Our starting design is a nanobody set against the protein component of ribonuclease P from Planctomycetota.

The target: MNNVDLSERFPKEHRLRKIPGFIRVYQHRCSVSDRLVILYGCRNEAGISRLGLSVSRKVGNAVVRNRWKRLLREAFRLSNQKLPVAIDLVVIPKRGGQPCLASLVNSLGSLSWELDRRLRKKIQGR

The starting nanobody: QVQLVESGGGLVQAEGSLRLSCLVSGDDISKYSMGWYRQAPGKQREFVARINVIDAAAYADSVRGRFTISKDNSKKTLYLQMGSLQPEDTAVYYCRLFTEYSYWGQGTQVTVSS

The predicted pose of the binder on its target:
């Protein structure tokens, strides 16, 4: 008998969509940014990294906002095996950004590890 | 078929140590994150530790500093070194392989006596 949960869809577990999840992440007040995005984060007790997207109407119309969401979700999926573990992330696109898949993969990678470094310092400073 | 088999559980006295192993067959574990979870009687399964493909690890608050996760890709084995064990660590411990699907082992019992 195989001990596998084939009904589990990997991307679904990695979505941080509930209002309490976003509030919890923001309350930790740990953020980093580059030219494309602002990234907030905190540790979680779920053992998987999760992604929340906060795309303001200021970044564009629905087509632009949906393109941001699609690109960020794909960038996260491609990066997940190498991202920091057990971290909840909220990504906020910046107005005027020109995203592409490659640039967002780069932003998520570099920013998430800087965020992880800051979160580790908070734990150690306790 | 991917299969995960945990071993190394048993009965141990408080403050003791155990090393759990999880042998994976049917896939190359060097490409995937892996983790340990546990379930005590009457409780939900909870996260214990996870390690990604570049050996970065995270731990639940309850085990941080006492447990160490590691992975040996050549032996297709995930480990959990458990130290300073307490009765509240008593649980069935499961390993998990994170592909596009989650694969779970059948679990190994750890019992910590006072």
């Amino acid at each position: 008998m195989n001990n596998v949960d084939l009904s589990e869809r990997f991307p679904k577990e990695h979505r941080l969509r509930k209002i309490p999840g976003f509030i919890r992440v923001y309350q930790h007040r740990c953020s980093v940014s580059d030219r494309l995005v602002i990234l907030y984060g905190c540790r979680n007790e779920a053992g998987i990294s999760r992604l929340g997207l906060s795309v303001s109407r200021k970044v564009g119309n629905a087509v632009v906002r949906n393109r941001w969401k699609r690109l960020l979700r794909e960038a996260f999926r491609l990066s997940n095996q190498k991202l920091p573990v057990a971290i909840d992330l909220v990504v906020i696109p910046k107005r005027g950004g020109q995203p592409c898949l490659a640039s967002l993969v780069n932003s998520l990678g570099s920013l998430s590890w800087e965020l992880d470094r800051r979160l580790r310092k908070k734990i150690q400073g306790r | 078929q991917v299969q995960l088999v945990e071993s190394g559980g048993g009965l141990v006295q408080a403050e003791g140590s155990l090393r759990l192993s999880c042998l994976v067959s049917g896939d190359d574990i060097s490409k995937y994150s892996m983790g340990w979870y546990r379930q005590a009687p009457g409780k939900q399964r909870e996260f214990v530790a996870r390690i990604n493909v570049i050996d970065a690890a995270a731990y639940a608050d309850s085990v941080r500093g006492r447990f160490t996760i590691s992975k040996d890709n050549s032996k297709k084995t995930l480990y959990l070194q458990m130290g300073s064990l307490q009765p509240e660590d008593t649980a069935v411990y499961y390993c998990r392989l994170f592909t596009e699907y989650s694969y779970w082992g059948q679990g190994t019992q750890v019992t910590v006596s006072s």

We number each chain sequentially, without an antibody numbering scheme. All structures and outcomes here are computed, and none has been checked by experiment.

The nanobody's framework residues Tyr37 and Phe47 meet the target's loop from Glu45 to Gly47. CDR1 reaches the target's Gln81, CDR2 follows the stretch from there to Val85 and meets the helix bearing Trp113 and Arg120, and CDR3 lies near the target's N-terminus. Each new design mutates the best nanobody so far, the incumbent.

Assume we introduce R50A/R96D. Arg50 in CDR2 hydrogen-bonds to the backbone of the target's Gly47 and lies against Ile48 and Val85, while Arg96 in CDR3 forms salt bridges with the target's Glu8 and Glu13. Is binding predicted to drop? Yes, steeply, and no reliable pose emerges. Aspartate may be repelled by the glutamates, and alanine gives up most of a side chain, but we cannot separate these effects.

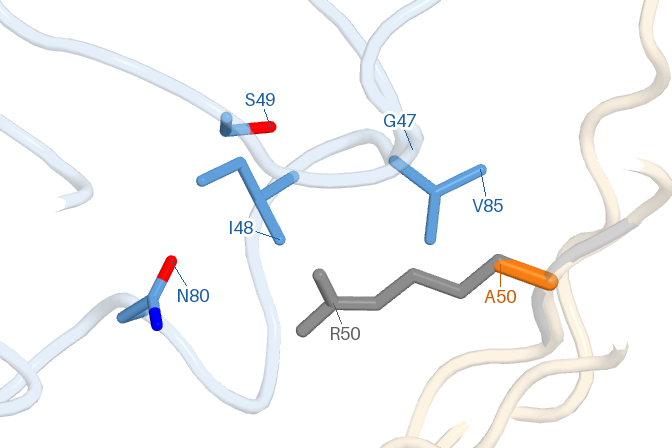
R50A, laid onto the earlier pose near Gly47, Ile48 and Val85, with the old side chain gray, the new one orange and target residues blue. Each close-up shows one of several predicted models, with close polar atoms joined by dashes; only those that persist from model to model count as bonds in the text.

How would you classify predicted binding after R96F alone, which replaces that same salt-bridging arginine: increased, decreased or unchanged? Greatly decreased, with no trustworthy placement. A bulky nonpolar ring is probably a poor neighbor for the target's carboxylates.

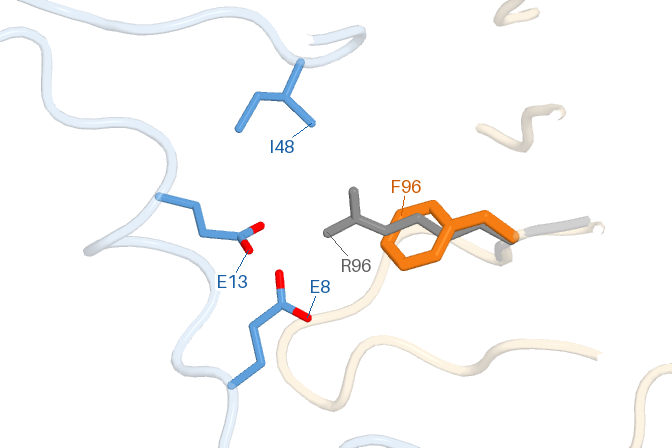
R96F, laid onto the earlier pose near the target's Glu8, Glu13 and Ile48.

What happens with S33D/E100D? Ser33 in CDR1 makes a backbone hydrogen bond to the target's Gln81, and Glu100 in CDR3 grazes its Phe10 and Arg77. Predicted binding gets much weaker, and the pose is uncertain. A charge at position 33 may be hard to accommodate so close to the target, though this pair does not isolate it.

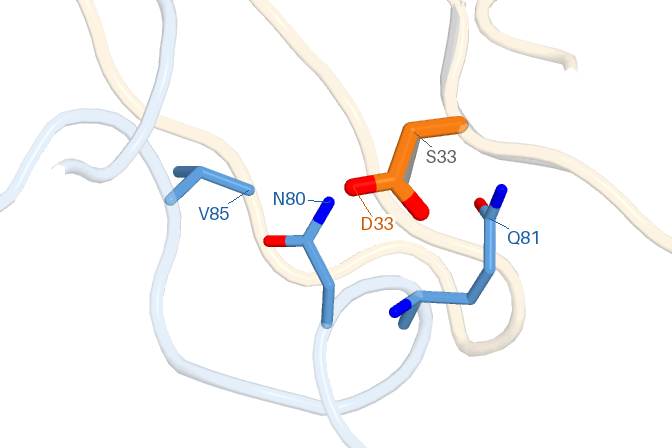
S33D, laid onto the earlier pose near the target's Asn80, Gln81 and Val85.

Suppose R96Y puts tyrosine where arginine pairs with the target's Glu8 and Glu13. Should we expect binding to drop? Yes, it is predicted to fall, though less than with phenylalanine, and again the pose is unreliable. A hydroxyl may make the ring more tolerable without making it a good fit.

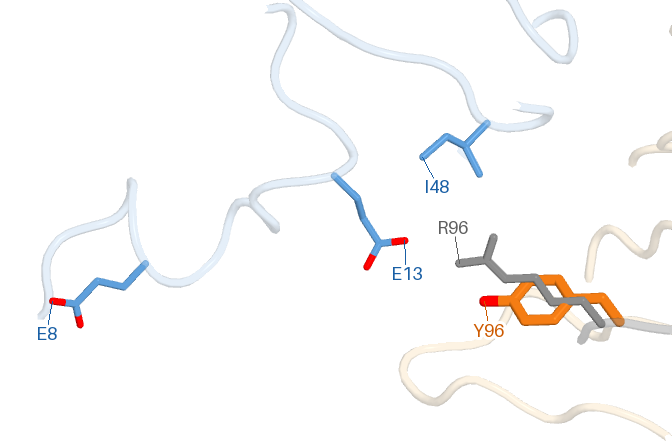
R96Y beside the target's Glu8, Glu13 and Ile48.

Now take E100D/Y101R in CDR3, where Glu100 brushes the target's Phe10 and Arg77 and Tyr101 rests on its Leu6. Is predicted binding increased, decreased or unchanged? About unchanged, so the incumbent stays. Asp100 only skims the target's Glu8, and Arg101 its Asn2 to Val4. This edge seems tolerant, which points to S33D as the likelier cause of the earlier loss.

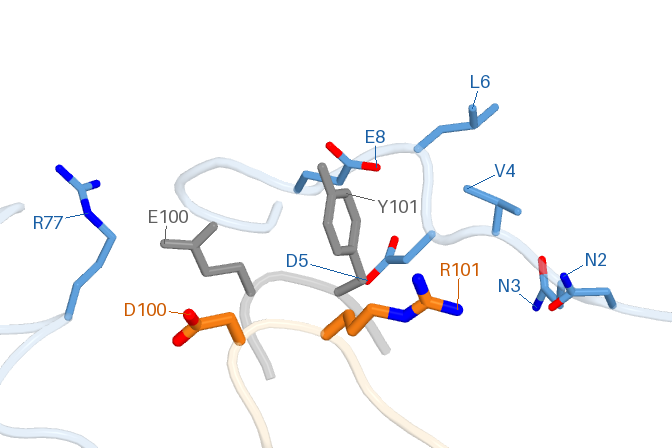
E100D/Y101R with the target's Asn2 to Leu6, Glu8 and Arg77.

What if we go with Y32H, changing a CDR1 tyrosine that lightly touches the target's Gln81? Binding is predicted to weaken, and the nanobody cannot be placed with confidence. So faint a contact hardly explains this, though the larger ring may help support the loop.

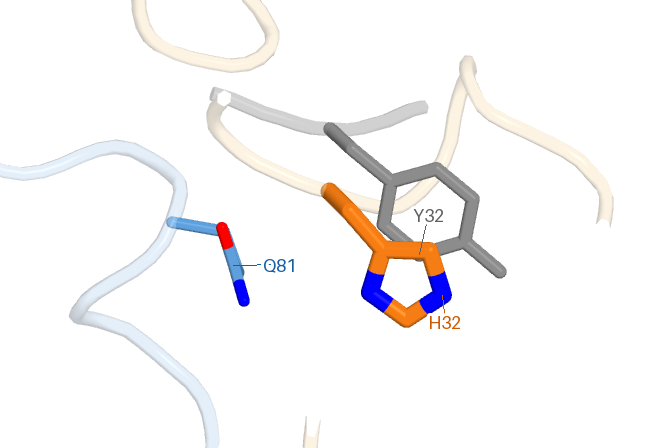
Y32H next to the target's Gln81.

Assume R50N shortens the arginine that bonds to the target's Gly47 backbone and covers Ile48 and Val85. Is binding predicted to drop? No, it is predicted to rise, and this design becomes the incumbent. Asn50 keeps the hydrogen bond and fits against Gly47 and Val85. A compact, neutral amide apparently can do this job without bringing a charge up to nonpolar surface.

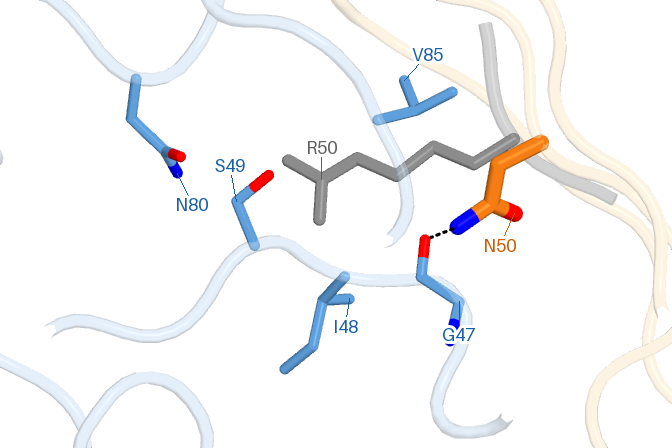
R50N among the target's Gly47, Ile48 and Val85.

Where would you put A56W/R96S: increased, decreased or unchanged? Ala56 in CDR2 sits against the target's Trp113, and Arg96 now pairs with its Glu13. Predicted binding is sharply decreased, with no dependable pose. Tryptophan may crowd the helix, and serine cannot form the salt bridge; either could be responsible.

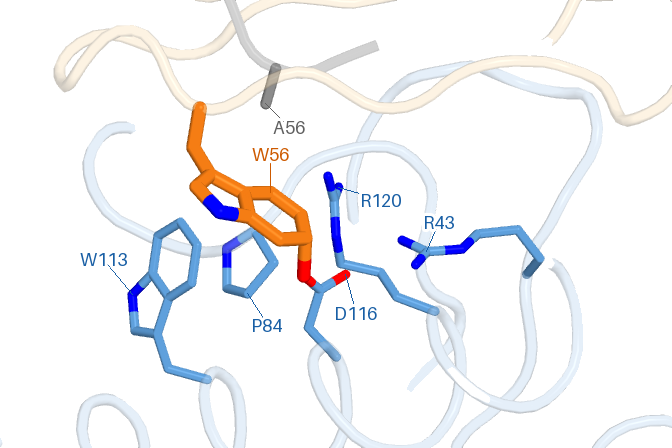
A56W near the target's Trp113, Asp116 and Arg120.

What happens with I54L/D55G in CDR2, where Ile54 leans on the target's Trp113 and Asp55 has no consistent partner? Predicted binding improves, and we carry both mutations forward. Leu54 lies against the target's Lys82, Gly55 makes no steady contact, and the nanobody's Trp104 picks up the target's Asn3. Glycine may ease the turn while leucine finds a better fit, but neither is tested alone.

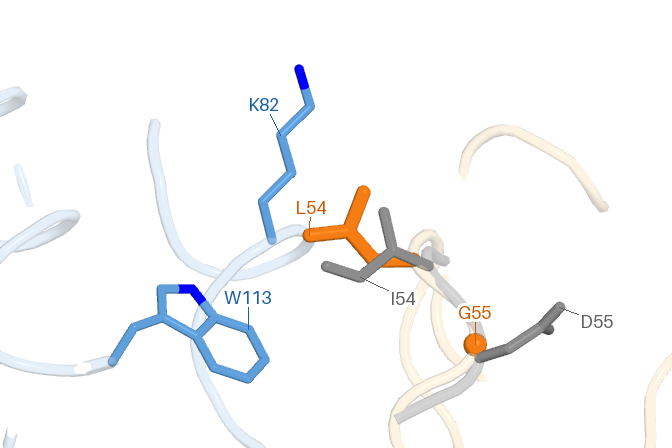
I54L/D55G with the target's Lys82 and Trp113.

Suppose we make N52Q/V53Q. In CDR2, Asn52 hydrogen-bonds to the backbone of the target's Leu83, and Val53 bonds backbone to backbone with Gln81 while nestling against Gln81 and Lys82. Is binding expected to fall? Yes, a long way, and no convincing pose remains. The chains run close together here, so longer side chains plausibly spoil the fit.

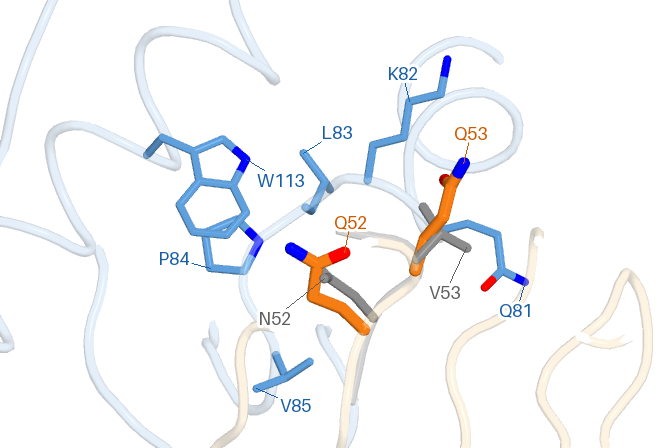
N52Q/V53Q along the target's Gln81 to Val85.

How would you classify N50R, reverting the asparagine that bonds to the target's Gly47 and contacts Val85? Predicted binding is decreased. Arginine still bonds to Gly47 and meets Val85, but the nanobody's Ser33 loses a hydrogen bond to the target's Gln81. With these neighbors, the longer side chain may shift the fit unfavorably.

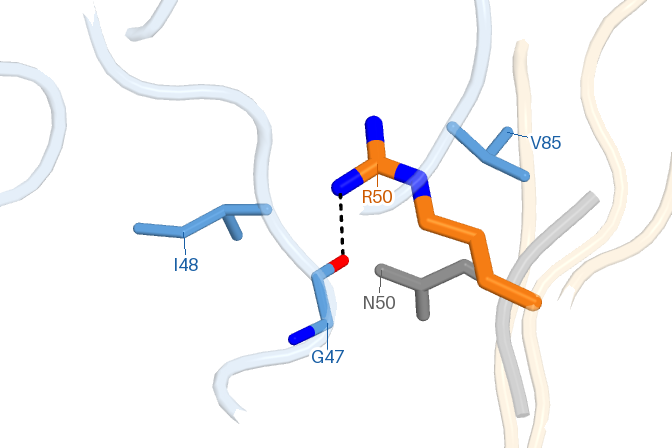
N50R beside the target's Gly47, Ile48 and Val85.

What does N52T do, replacing only the asparagine that bonds to the target's Leu83 backbone? Predicted binding gets far weaker, and the placement is doubtful. Threonine is shorter and branched, whereas the glutamine tried earlier is longer, so this bond probably depends on asparagine's particular reach.

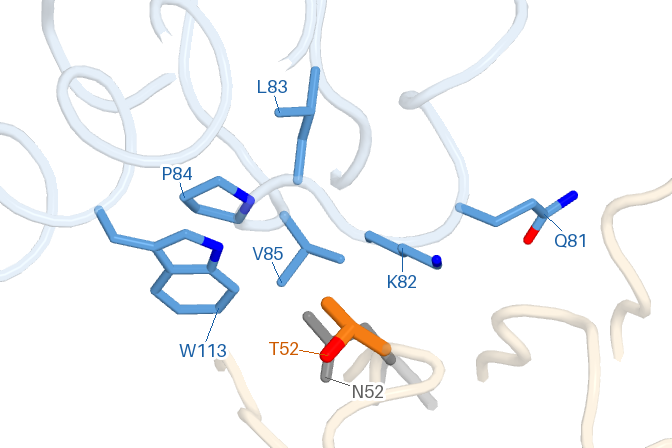
N52T near the target's Gln81 to Val85 and Trp113.

Assume we introduce A56S/S102H. Ala56 touches the target's Trp113, and Ser102 in CDR3 now shares a backbone hydrogen bond with its Asp5. Is binding predicted to drop? No, it is predicted to rise, giving a new incumbent. Ser56 stays against Trp113 and adds a hydrogen bond to the target's Arg120. His102 only brushes the target's Asn3 to Asp5 and Glu13, and the nanobody's Trp104 loses its hold on Asn3. The small hydroxyl is a plausible source of the gain, although the mutations arrive together.

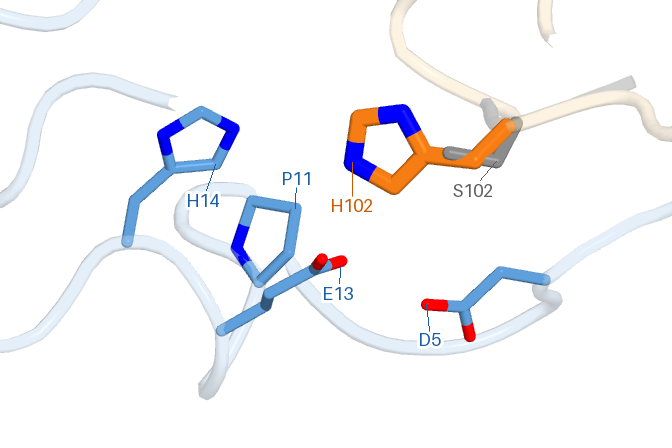
S102H near the target's Asp5, Pro11, Glu13 and His14.

Consider N50F/I51F, where Asn50 bonds to the target's Gly47 and contacts Val85, and Ile51 just grazes Val85. Is predicted binding increased, decreased or unchanged? Heavily decreased, and the nanobody adopts a different pose. Phe50 lies against the target's Gly47, Val85 and Ala86 without the hydrogen bond, and Phe51 finds no steady partner. The added bulk may displace CDR2.

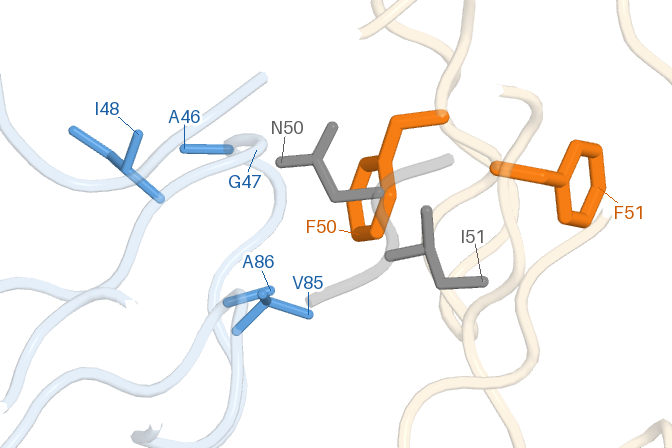
N50F/I51F with the target's Ala46 to Ile48, Val85 and Ala86.

What happens if we go with Y32W/N50R/R96N/E100R? Tyr32 now rests against the target's Gln81 and Asn50 bonds to its Gly47, while Arg96 and Glu100 form salt bridges with its Glu13 and Arg77, respectively. Predicted binding improves, and the whole set enters the incumbent.

Trp32 keeps the Gln81 contact, and Arg50 lies across the target's Gly47, Ile48 and Val85 without the hydrogen bond. Asn96 has no steady partner, and Arg100 skims the target's Glu8. The nanobody's Phe98 moves from the target's Ile48 to His14, and its Thr99 gains a backbone hydrogen bond to Gln81, while Ser33 and Val53 each lose a bond to that residue. CDR3 seems to resettle in a way that offsets the lost salt bridges. No single mutation can take the credit, but the preferences at positions 50 and 96 evidently depend on their surroundings.

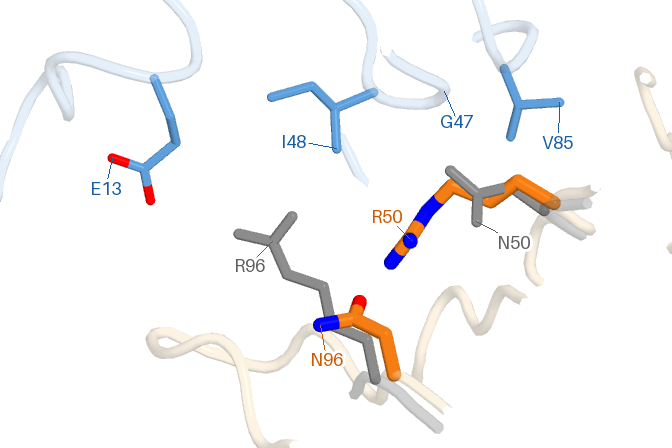
N50R and R96N with the target's Glu13, Gly47, Ile48 and Val85.

Suppose A58T enlarges the CDR2 alanine that sits against the target's Val85. Is binding predicted to drop? Yes, it is. Thr58 reaches the target's Arg43 and Ala86 and hydrogen-bonds to Arg120, but the nanobody's Tyr37 loses its bond to the target's Ala46 backbone, and Arg50 comes away from Gly47. The branched side chain may lever the binder off that loop.

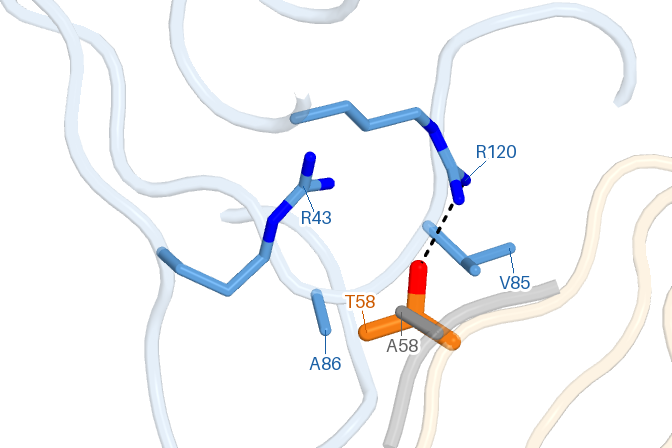
A58T among the target's Arg43, Val85, Ala86 and Arg120.

How would you classify V53A, trimming the valine that lies against the target's Gln81 and Lys82? Predicted binding is roughly unchanged, and the incumbent stays. Ala53 gives up Lys82 but still touches Gln81 and regains the backbone hydrogen bond to it, perhaps an even trade.

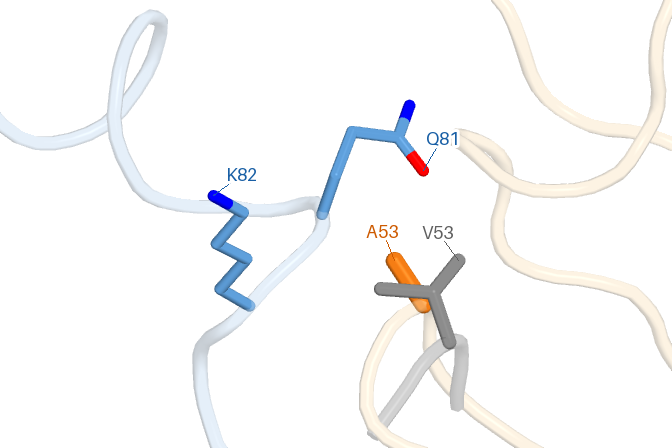
V53A beside the target's Gln81 and Lys82.

The best design overall therefore carries Y32W/I54L/D55G/A56S/R96N/E100R/S102H, with position 50 back at arginine. It is predicted to bind far better than the start, and its modelled interface is confident.

Its sequence: QVQLVESGGGLVQAEGSLRLSCLVSGDDISKWSMGWYRQAPGKQREFVARINVLGSAAYADSVRGRFTISKDNSKKTLYLQMGSLQPEDTAVYYCNLFTRYHYWGQGTQVTVSS

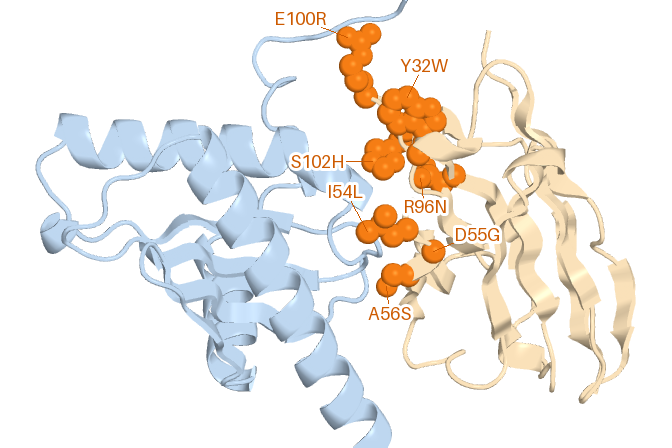
The final complex, with the target pale blue, the binder pale orange and side chains that differ from the start as orange spheres.

So what does this target want? The predictions favor a binder that follows its Gln81 to Val85 closely. Gln81 takes backbone hydrogen bonds from binder positions 33, 98 and 99, with a large aromatic at 32 alongside. The target's Leu83 backbone calls for asparagine at 52, and its Val85 suits alanine at 58. Valine or alanine serves at 53. Leucine at 54 and a small serine at 56, flanking a glycine, fit the target's Lys82, Trp113 and Arg120. The binder's Tyr37 and Phe47 hold the target's Glu45 to Gly47 loop, with asparagine or arginine at 50 depending on the rest of the design.

The predictions disfavor extra bulk at 58 and, less certainly because the mutations come in pairs, rings at 50, 51 and 56 or aspartate at 33. Avoid histidine at 32, replacing Asn52, and aromatics at 96. The salt bridge from Arg96 proves dispensable only alongside other changes, so judge each mutation by what it does to the whole modelled interface.